# Changing an antibody Fv against a DUF2188 protein

The target is a DUF2188 domain-containing protein from Pseudomonadaceae.

Target sequence: MAELTVRVRCASGGLYVATIPGTKHRATSTQDSRAAARAVARKLYEGAESITATLFSHDGTDVELWHCQVEVE

Starting Fv, with VH and VL each numbered sequentially: VH: QITLKESGPTLVKPTQTLTLTCTFSGFSADEEVIGLSWIRQPPGKALEWLASIDWKDQKYYNPSLKSRLTVTKDTSKNQVVLTMTNMDPVDTATYYCARTDADIIDYWGQGTLVTVSS VL: DIQMTQSPSSLSTSVGDRVTITCRASQDSKKGVAWYQQKPGKAPKLLIYDNNMRLSGVASRFSGSGSGTDFTFTISSLQPEDVATYFCQQYHNYPRTFGQGTKLEIK

In silico complex, binder last:
């Protein structure tokens, strides 16, 4: 079980951009913030069996923090 | 590998214009939510933010220095350029280029010391 | 403008001690506060972002806390390699502003 925090921002035009600060890992989604967060986590853990993403911080700004739990064999 | 490196003159005379170039690699300045910032630090003193330029080419300047500063970027060359006019000895500092990721500064260049002296 | 007031300005303590550094923002810093470590002759290094989020690869003895206007950075057990100057930074508003720094030394 691996865990990480993914930072997601909605850019203009409805694009959700997920990044992990201090890395170059990023992914985008036009679907929603959760999809963007899951996509970056999958890039980081290519062998992932499952990825659970939970929103845990949204403090009235355009940035969200998503907690990802990653099961890797 | 994300890297940033500042280049330009290390010695400038008072009243001259300073031009610093930041050359970076490992990312594009057009990536959504990515920005570049210039920060300086006089010897033994606090960091002072100077200017930023974001992925949409929006520019932000420290209001106390705004009349003296210009920031531009050239995405095809992976460069950001800072111009600061009318240099004075109090502007002697290490000048840093830095990457921002949705407002967080996560990578810094090594910095370049610029001395302003007669 | 959001001013960041950092205290103490310097601190001399022993290996193994708990270190606490505070920053106060002149107004609510909703996007949060970052904490940087700067060793002599080096660029700053990000340790903590969004008040309490430790960057990957940063030792677990470093932590951050606080919200609103009052923020705290803690080293739970000081190590010799932690000798540095530490800065807070707000990124809620422009201009971006830093605390004055805390120089940490070992007795």
């Amino acid at each position: 079980m691996a865990e990480l925090t993914v930072r997601v921002r909605c850019a203009s035009g409805g694009l959700y951009v997920a990044t992990i600060p201090g890395t170059k890992h990023r992914a985008t989604s036009t679907q929603d913030s959760r999809a963007a967060a899951r996509a970056v986590a999958r890039k980081l853990y290519e062998g992932a069996e499952s990825i659970t993403a939970t929103l845990f911080s949204h403090d009235g700004t355009d940035v969200e923090l998503w907690h990802c739990q990653v099961e890797v064999e | 590998q994300i890297t940033l490196k500042e280049s330009g003159p290390t010695l400038v005379k008072p009243t001259q214009t300073l031009t610093l170039t930041c050359t970076f690699s490992g990312f594009s300045a057009d990536e959504e939510v990515i920005g570049l910032s210039w920060i300086r630090q006089p010897p033994g003193k606090a960091l002072e933010w100077l200017a930023s330029i974001d992925w949409k080419d929006q520019k932000y300047y420290n209001p106390s220095l705004k009349s003296r500063l210009t920031v531009t970027k050239d995405t095809s060359k992976n460069q950001v350029v800072l111009t600061m006019t009318n240099m004075d000895p109090v502007d002697t500092a290490t000048y840093y280029c830095a990457r921002t990721d949705a407002d967080i500064i996560d990578y810094w260049g090594q910095g370049t010391l610029v001395t302003v002296s007669s | 403008d959001i001013q960041m007031t950092q205290s103490p300005s310097s601190l001399s303590t022993s290996v193994g001690d708990r270190v606490t550094i505070t920053c106060r923002a002149s107004q609510d810093s909703k996007k949060g506060v970052a904490w940087y470590q700067q060793k002599p002759g080096k660029a700053p290094k990000l340790l903590i972002y969004d008040n309490n989020m430790r960057l990957s690869g940063v030792a677990s003895r470093f932590s951050g806390s606080g919200s609103g206007t009052d923020f705290t950075f803690t080293i739970s057990s000081l190590q010799p390699e932690d000798v540095a100057t530490y800065f807070c930074q707000q990124y809620h508003n422009y201009p971006r502003t830093f605390g004055q720094g805390t120089k940490l030394e070992i007795k």

All structures and binding effects described here come from computed predictions rather than measurements.

## Mutant 1

Problem: Imagine the starting design with VH Val33 to Phe, VL Lys31 to Tyr and VL Gly32 to Arg. How would its affinity compare?

Solution: Predicted affinity is lower, so the start remains the running best. Originally, VH Val33 rests against target Arg9 and Val17, VL Lys31 forms a salt bridge with target Asp62, and VL Gly32 makes no lasting contact. The mutant cannot be placed reliably on the target, and no single change can be blamed.

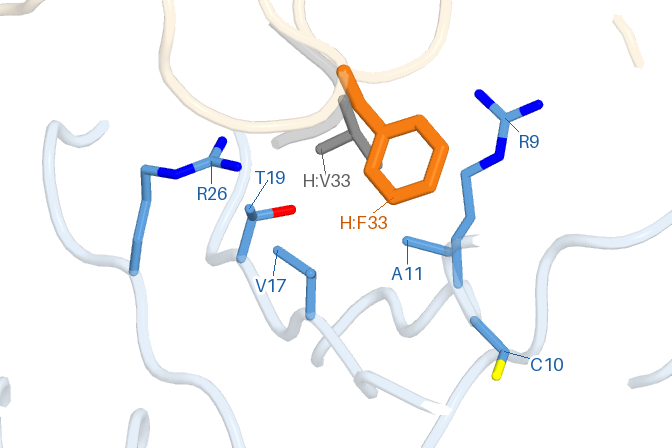
VH Val33 to Phe near target Arg9 and Val17, with the old side chain gray, the new one orange and target residues blue. Only one of the repeated predictions is pictured each time, with dashes for its possible hydrogen bonds; the description keeps to bonds found in a majority of the models.

## Mutant 2

Problem: Do VH Val33 to Thr, VH Asp106 to Ser and VL Tyr49 to Phe leave the target bound more firmly?

Solution: No, far less firmly, by prediction. In the running best, VH Asp106 hydrogen-bonds to the backbone of target Gly22, and VL Tyr49 lies against target Arg7 and Pro21. A shorter serine might miss that bond, but the mutant's binding geometry is too uncertain to tell.

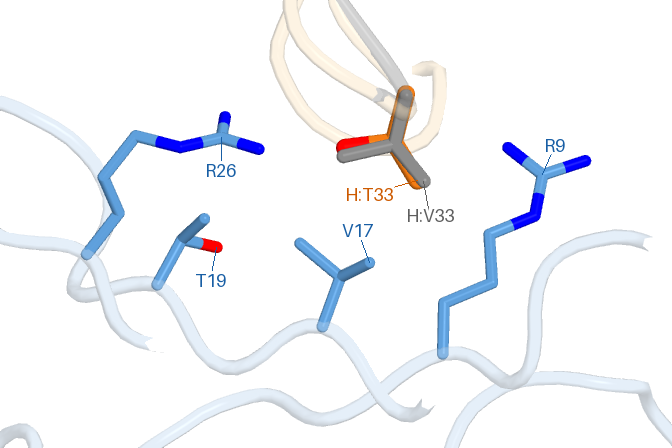
VH Val33 to Thr, overlaid on the earlier pose, near target Arg9 and Val17.

## Mutant 3

Problem: Would VL Lys31 to Tyr alone tighten or loosen the grip on the target?

Solution: The modelled grip loosens greatly. This CDR-L1 lysine touches target Thr61 and pairs with Asp62, though it also sits near the target's positive Arg9. No dependable pose emerges with tyrosine. Losing the charge or adding a bulky ring may cost more than relieving the repulsion gains.

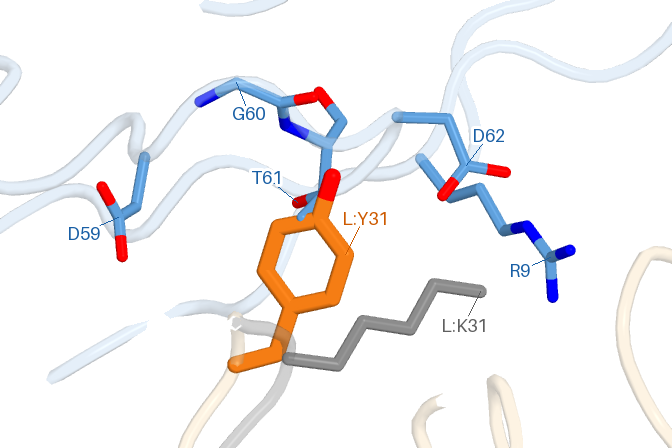
VL Lys31 to Tyr, overlaid on the earlier pose, near target Arg9, Thr61 and Asp62.

## Mutant 4

Problem: How would you describe the impact on binding of VH Ala102 to Asp, VL Tyr49 to Leu and VL Leu55 to Ile?

Solution: Strongly negative, as computed. VH Ala102 makes a backbone hydrogen bond to target Arg7 and touches Arg9, while the original VL residues both meet target Pro21. Aspartate might seem suited to the nearby arginines, but could be costly to bury. With combined changes and no trustworthy pose, the cause stays open.

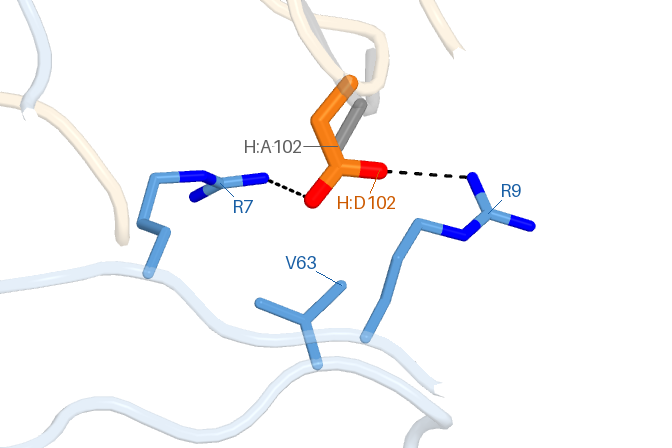
VH Ala102 to Asp beside target Arg7, Arg9 and Val63.

## Mutant 5

Problem: Does the mutant with VH Glu31 to Asp, VH Ala102 to Met and VL Gly32 to Arg show enhanced affinity?

Solution: Yes, predicted affinity is greatly enhanced, and all three changes enter the running best. In CDR-H3, VH Met102 keeps alanine's backbone bond and spreads across target Arg7, Val8, Arg9, Ala18, Thr19 and Val63. Its long, flexible, nonpolar side chain plausibly suits this strand surface.

VL Arg32 reaches target Thr61, which glycine does not, although it approaches the like charge of target Arg7. VH Asp31 still touches target Arg26 but gives up glutamate's salt bridge. The credit belongs to the set.

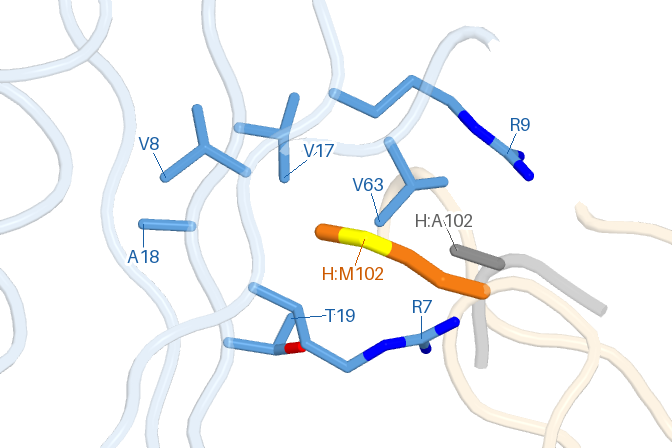
VH Ala102 to Met among target Arg7, Val8, Arg9, Thr19 and Val63.

## Mutant 6

Problem: Imagine a binder that differs from the running best only by VL Met53 to Ala. How would its affinity compare?

Solution: It is predicted to be lower. In CDR-L2, VL Met53 covers target Thr5, Phe56 and Leu65, whereas alanine only grazes Leu65. This largely hydrophobic patch appears to reward a side chain long enough to reach it.

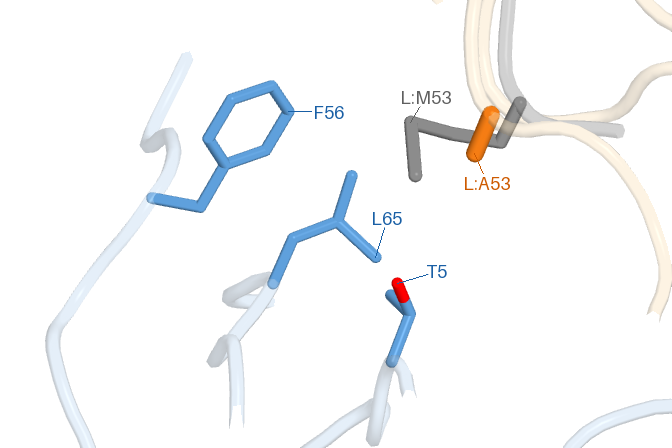
VL Met53 to Ala facing target Thr5, Phe56 and Leu65.

## Mutant 7

Problem: Does VH Gly26 to Arg leave the target bound more firmly than the running best does?

Solution: No, about as firmly in the prediction, so glycine stays. VH Gly26, in CDR-H1, only brushes target Lys24. Arginine puts a positive charge near that lysine without adding a favorable contact. Water may soften the repulsion at this edge of the interface.

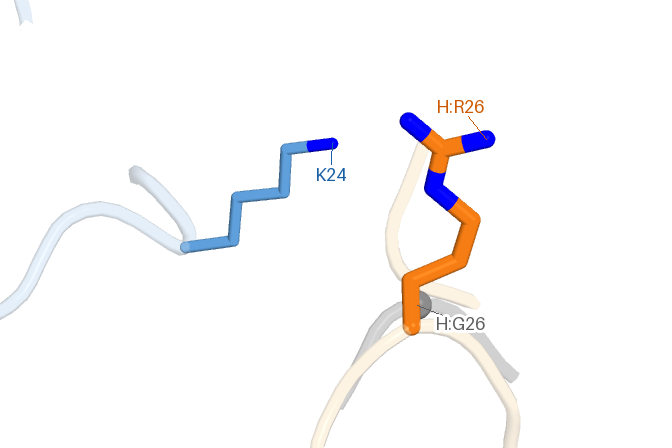
VH Gly26 to Arg next to target Lys24.

## Mutant 8

Problem: Would VH Val33 to Phe, on its own, tighten or loosen the grip?

Solution: It tightens the predicted grip and joins the running best. The CDR-H1 ring keeps valine's contacts with target Arg9 and Val17 and extends to Cys10 and Ala11. VH Met102 adjusts, gaining target Val17 while leaving Ala18, Thr19 and Val63. The ring's broader coverage probably explains the gain, which was hidden in mutant 1, where the background and accompanying changes differed.

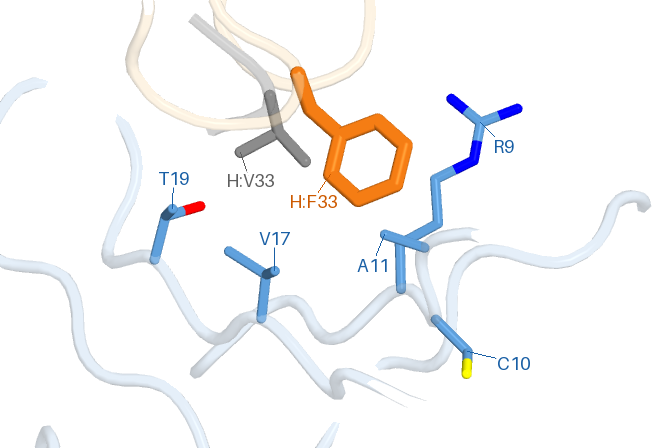
VH Val33 to Phe beside target Arg9, Cys10, Ala11 and Val17.

## Mutant 9

Problem: What impact do VH Phe33 to Met, VL Arg32 to Lys and VL Leu55 to Asn have on binding?

Solution: The expected impact is strongly negative. In the running best, VL Arg32 now forms a salt bridge with target Asp59 and a hydrogen bond with Thr61, and VL Leu55 leans on target Pro21. Lysine may not reproduce arginine's bonding, while the other changes remove a ring and a nonpolar side chain. The mutant's placement is too doubtful to test these ideas.

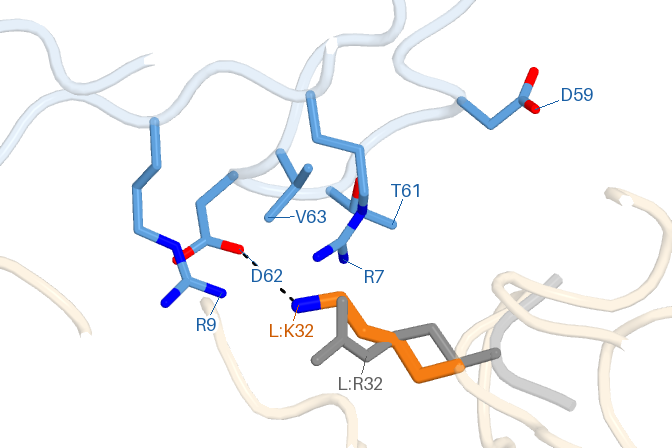
VL Arg32 to Lys near target Arg7, Arg9, Asp59 and Thr61.

## Mutant 10

Problem: Does the VH Phe33 to Tyr mutant show enhanced affinity over the running best?

Solution: No, computed affinity is diminished. Tyrosine still meets target Arg9, Ala11 and Val17, and trades packing against Cys10 for hydrogen bonds to the backbone of Cys10 and Ala11. Those bonds may not repay the cost of stripping water from the hydroxyl.

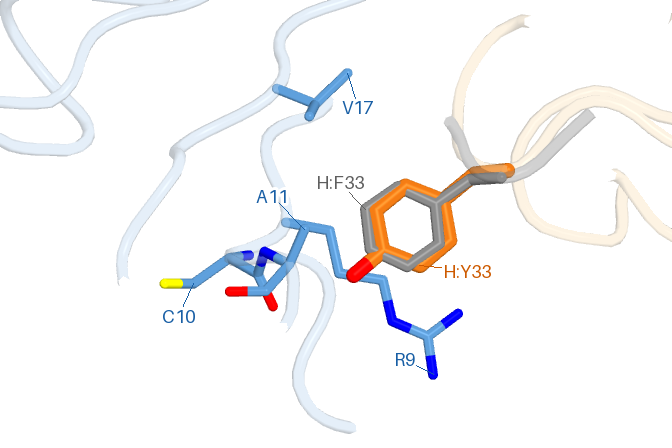
VH Phe33 to Tyr beside target Arg9, Cys10, Ala11 and Val17.

## Mutant 11

Problem: Picture the running best with VH Phe33 to Val, VH Ile104 to Leu and VL Arg32 to Gly. How would its affinity compare?

Solution: Modelled affinity falls. Valine gives up target Cys10 and Ala11, and glycine loses the bonds to target Asp59 and Thr61. VH Leu104 touches target Arg7 as isoleucine does, so the two reversions are the likelier causes, though neither is isolated here.

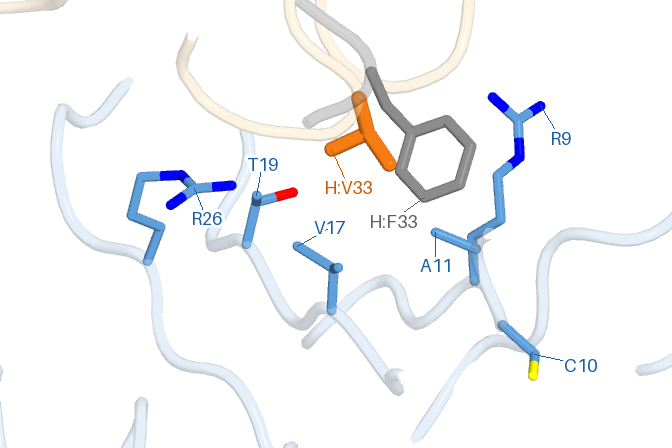
VH Phe33 to Val near target Arg9, Cys10, Ala11 and Val17.

## Mutant 12

Problem: Is the target held more firmly after VL Arg32 to Gly alone?

Solution: No, less firmly, according to the prediction. The bonds to target Asp59 and Thr61 vanish, and neighboring VL Lys31 loses its hold on target Ser57 and Asp59. In this background, arginine's contacts and its apparent support of the loop seem to outweigh repulsion from target Arg7 and Arg9.

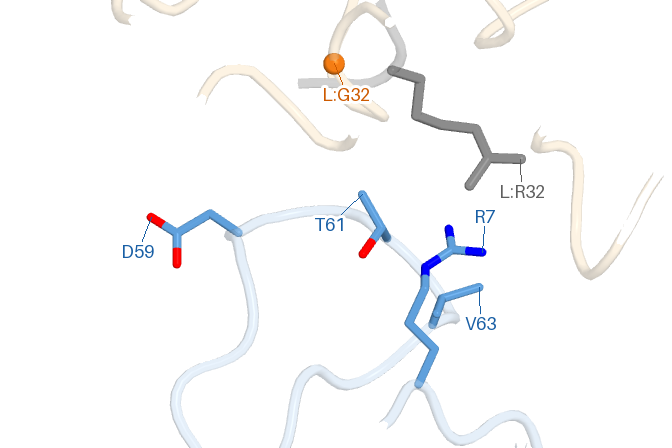
VL Arg32 to Gly near target Arg7, Asp59 and Thr61.

## Mutant 13

Problem: Would VH Asp31 to Glu, VH Met102 to Leu and VL Arg32 to Gly tighten or loosen the grip?

Solution: They loosen the predicted grip sharply. VH Glu31 regains its salt bridge with target Arg26, but VH Glu32 loses its own. VH Leu102 keeps the backbone bond to target Arg7 yet misses Val8 and Val17, and VL Gly32 again lacks a steady contact. Branched leucine may fit less well than methionine, although nearby contacts also shift and its share is uncertain.

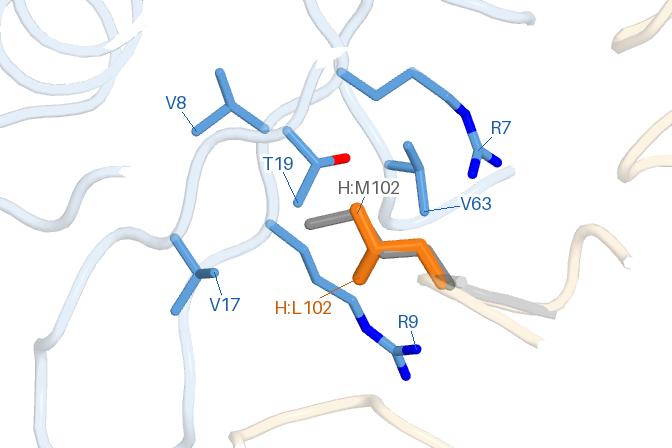
VH Met102 to Leu among target Arg7, Val8, Arg9 and Val17.

## Mutant 14

Problem: How would you describe the impact of VH Met102 to Tyr, VH Asp106 to Ser and VL Leu55 to Lys?

Solution: Strongly negative for predicted binding. A rigid tyrosine may crowd the target's Arg7 to Arg9 strand where methionine lies, serine may lose the bond to target Gly22, and lysine brings charge to a nonpolar contact with target Pro21. These remain guesses, since no convincing arrangement of the complex is found.

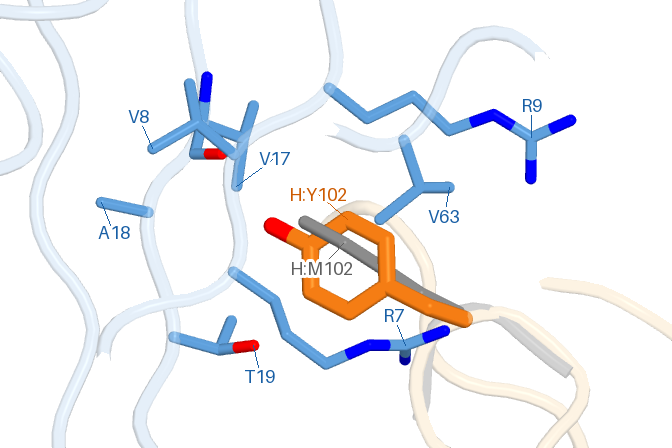
VH Met102 to Tyr, overlaid on the earlier pose, near target Arg7, Val8, Arg9 and Val17.

## Mutant 15

Problem: Does combining VH Lys56 to Leu, VH Tyr107 to Leu and VL Arg32 to Gly enhance affinity?

Solution: No, predicted affinity is comparable, and the running best stands. VH Leu56 loses only a glancing touch on target Ser12. VH Leu107 stays against target Gly22 without tyrosine's hydrogen bond, and glycine drops the bonds to target Asp59 and Thr61.

Since VL Arg32 to Gly alone is unfavorable, something apparently compensates. New contacts from VH Ile2 to target Thr23 and from VH Met102 to target Val63 may help, but do not clearly explain the result.

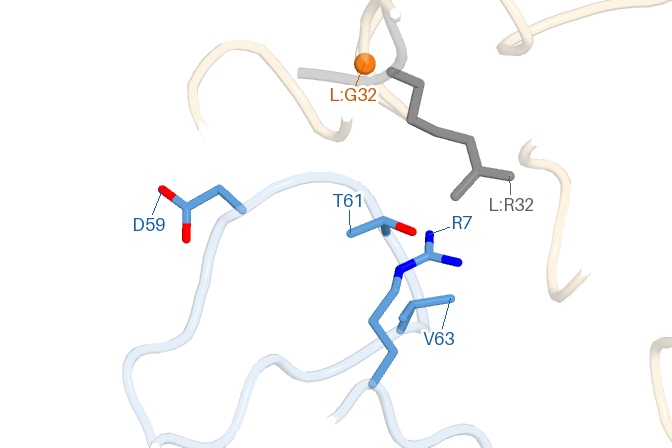
VL Arg32 to Gly beside target Asp59, Thr61 and Val63.

## Mutant 16

Problem: Imagine making VH Asp103 to Gly, VL Arg32 to Leu and VL Leu55 to Ile together. How would affinity compare?

Solution: It is expected to be far lower. Glycine removes the salt bridge to target Arg9, and VL Leu32 touches target Asp59 without pairing with its charge. VL Ile55 keeps target Pro21 and adds Gly22, while VH Asp106 loses its hydrogen bond there. The combined loss of polar contacts is a plausible cause.

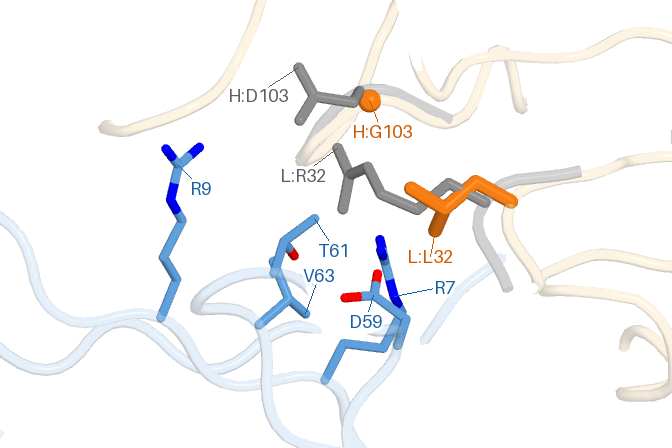
VL Arg32 to Leu and VH Asp103 to Gly near target Arg7, Arg9, Asp59 and Thr61.

## Mutant 17

Problem: Does VL Tyr49 to Asn leave the target bound more firmly?

Solution: No, much less firmly, as modelled. This framework tyrosine spans target Arg7 and Pro21, while the smaller asparagine reaches only Pro21. A new contact between VL Asp50 and target Leu65 does not make up the difference. The ring probably gives the target's arginine a broad surface to lie against.

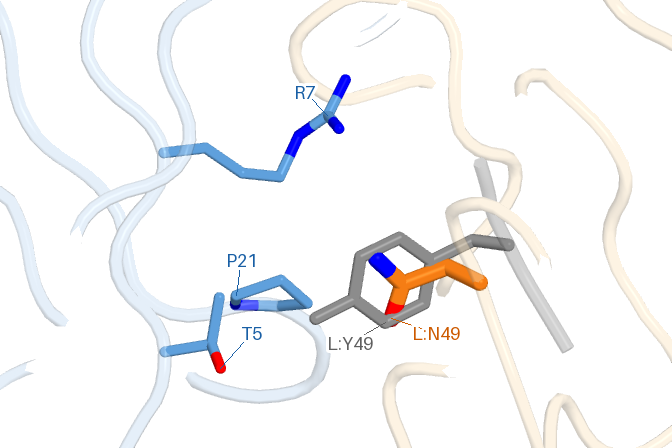
VL Tyr49 to Asn beside target Thr5, Arg7 and Pro21.

## The resulting design and what the target wants

Mutant 8 is the overall best, with predicted binding far better than the start. It carries VH Glu31 to Asp, VH Val33 to Phe, VH Ala102 to Met and VL Gly32 to Arg.

Final sequence: VH: QITLKESGPTLVKPTQTLTLTCTFSGFSADDEFIGLSWIRQPPGKALEWLASIDWKDQKYYNPSLKSRLTVTKDTSKNQVVLTMTNMDPVDTATYYCARTDMDIIDYWGQGTLVTVSS VL: DIQMTQSPSSLSTSVGDRVTITCRASQDSKKRVAWYQQKPGKAPKLLIYDNNMRLSGVASRFSGSGSGTDFTFTISSLQPEDVATYFCQQYHNYPRTFGQGTKLEIK

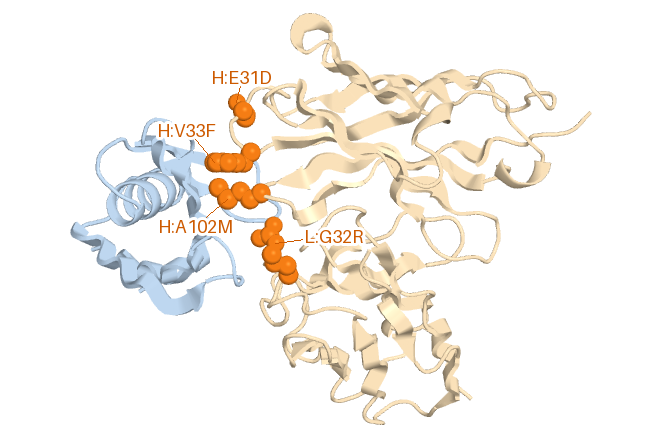
The whole final complex, with the target pale blue, the binder pale orange and side chains that differ from the start as orange spheres.

The predictions favor broad packing across the target's strands. Single changes support phenylalanine at VH 33 over target Arg9 to Ala11, methionine at VL 53 against target Phe56 and Leu65, and tyrosine at VL 49 against target Arg7 and Pro21. Flexible methionine also appears to suit VH 102, though that evidence comes only from combined changes.

Around this packing, they favor complementary polar groups: lysine at VL 31 and arginine at VL 32 facing target Ser57 to Thr61, although the arginine is dispensable in one combination. Aspartates at VH 103 and VH 106, bonding to target Arg9 and the Gly22 backbone respectively, look worth keeping, though neither is tested alone.

The predictions argue against shrinking the packing side chains, putting tyrosine at VL 31 or adding a hydroxyl to the VH 33 ring. On this target, an extra hydrogen bond does not by itself bring better predicted binding.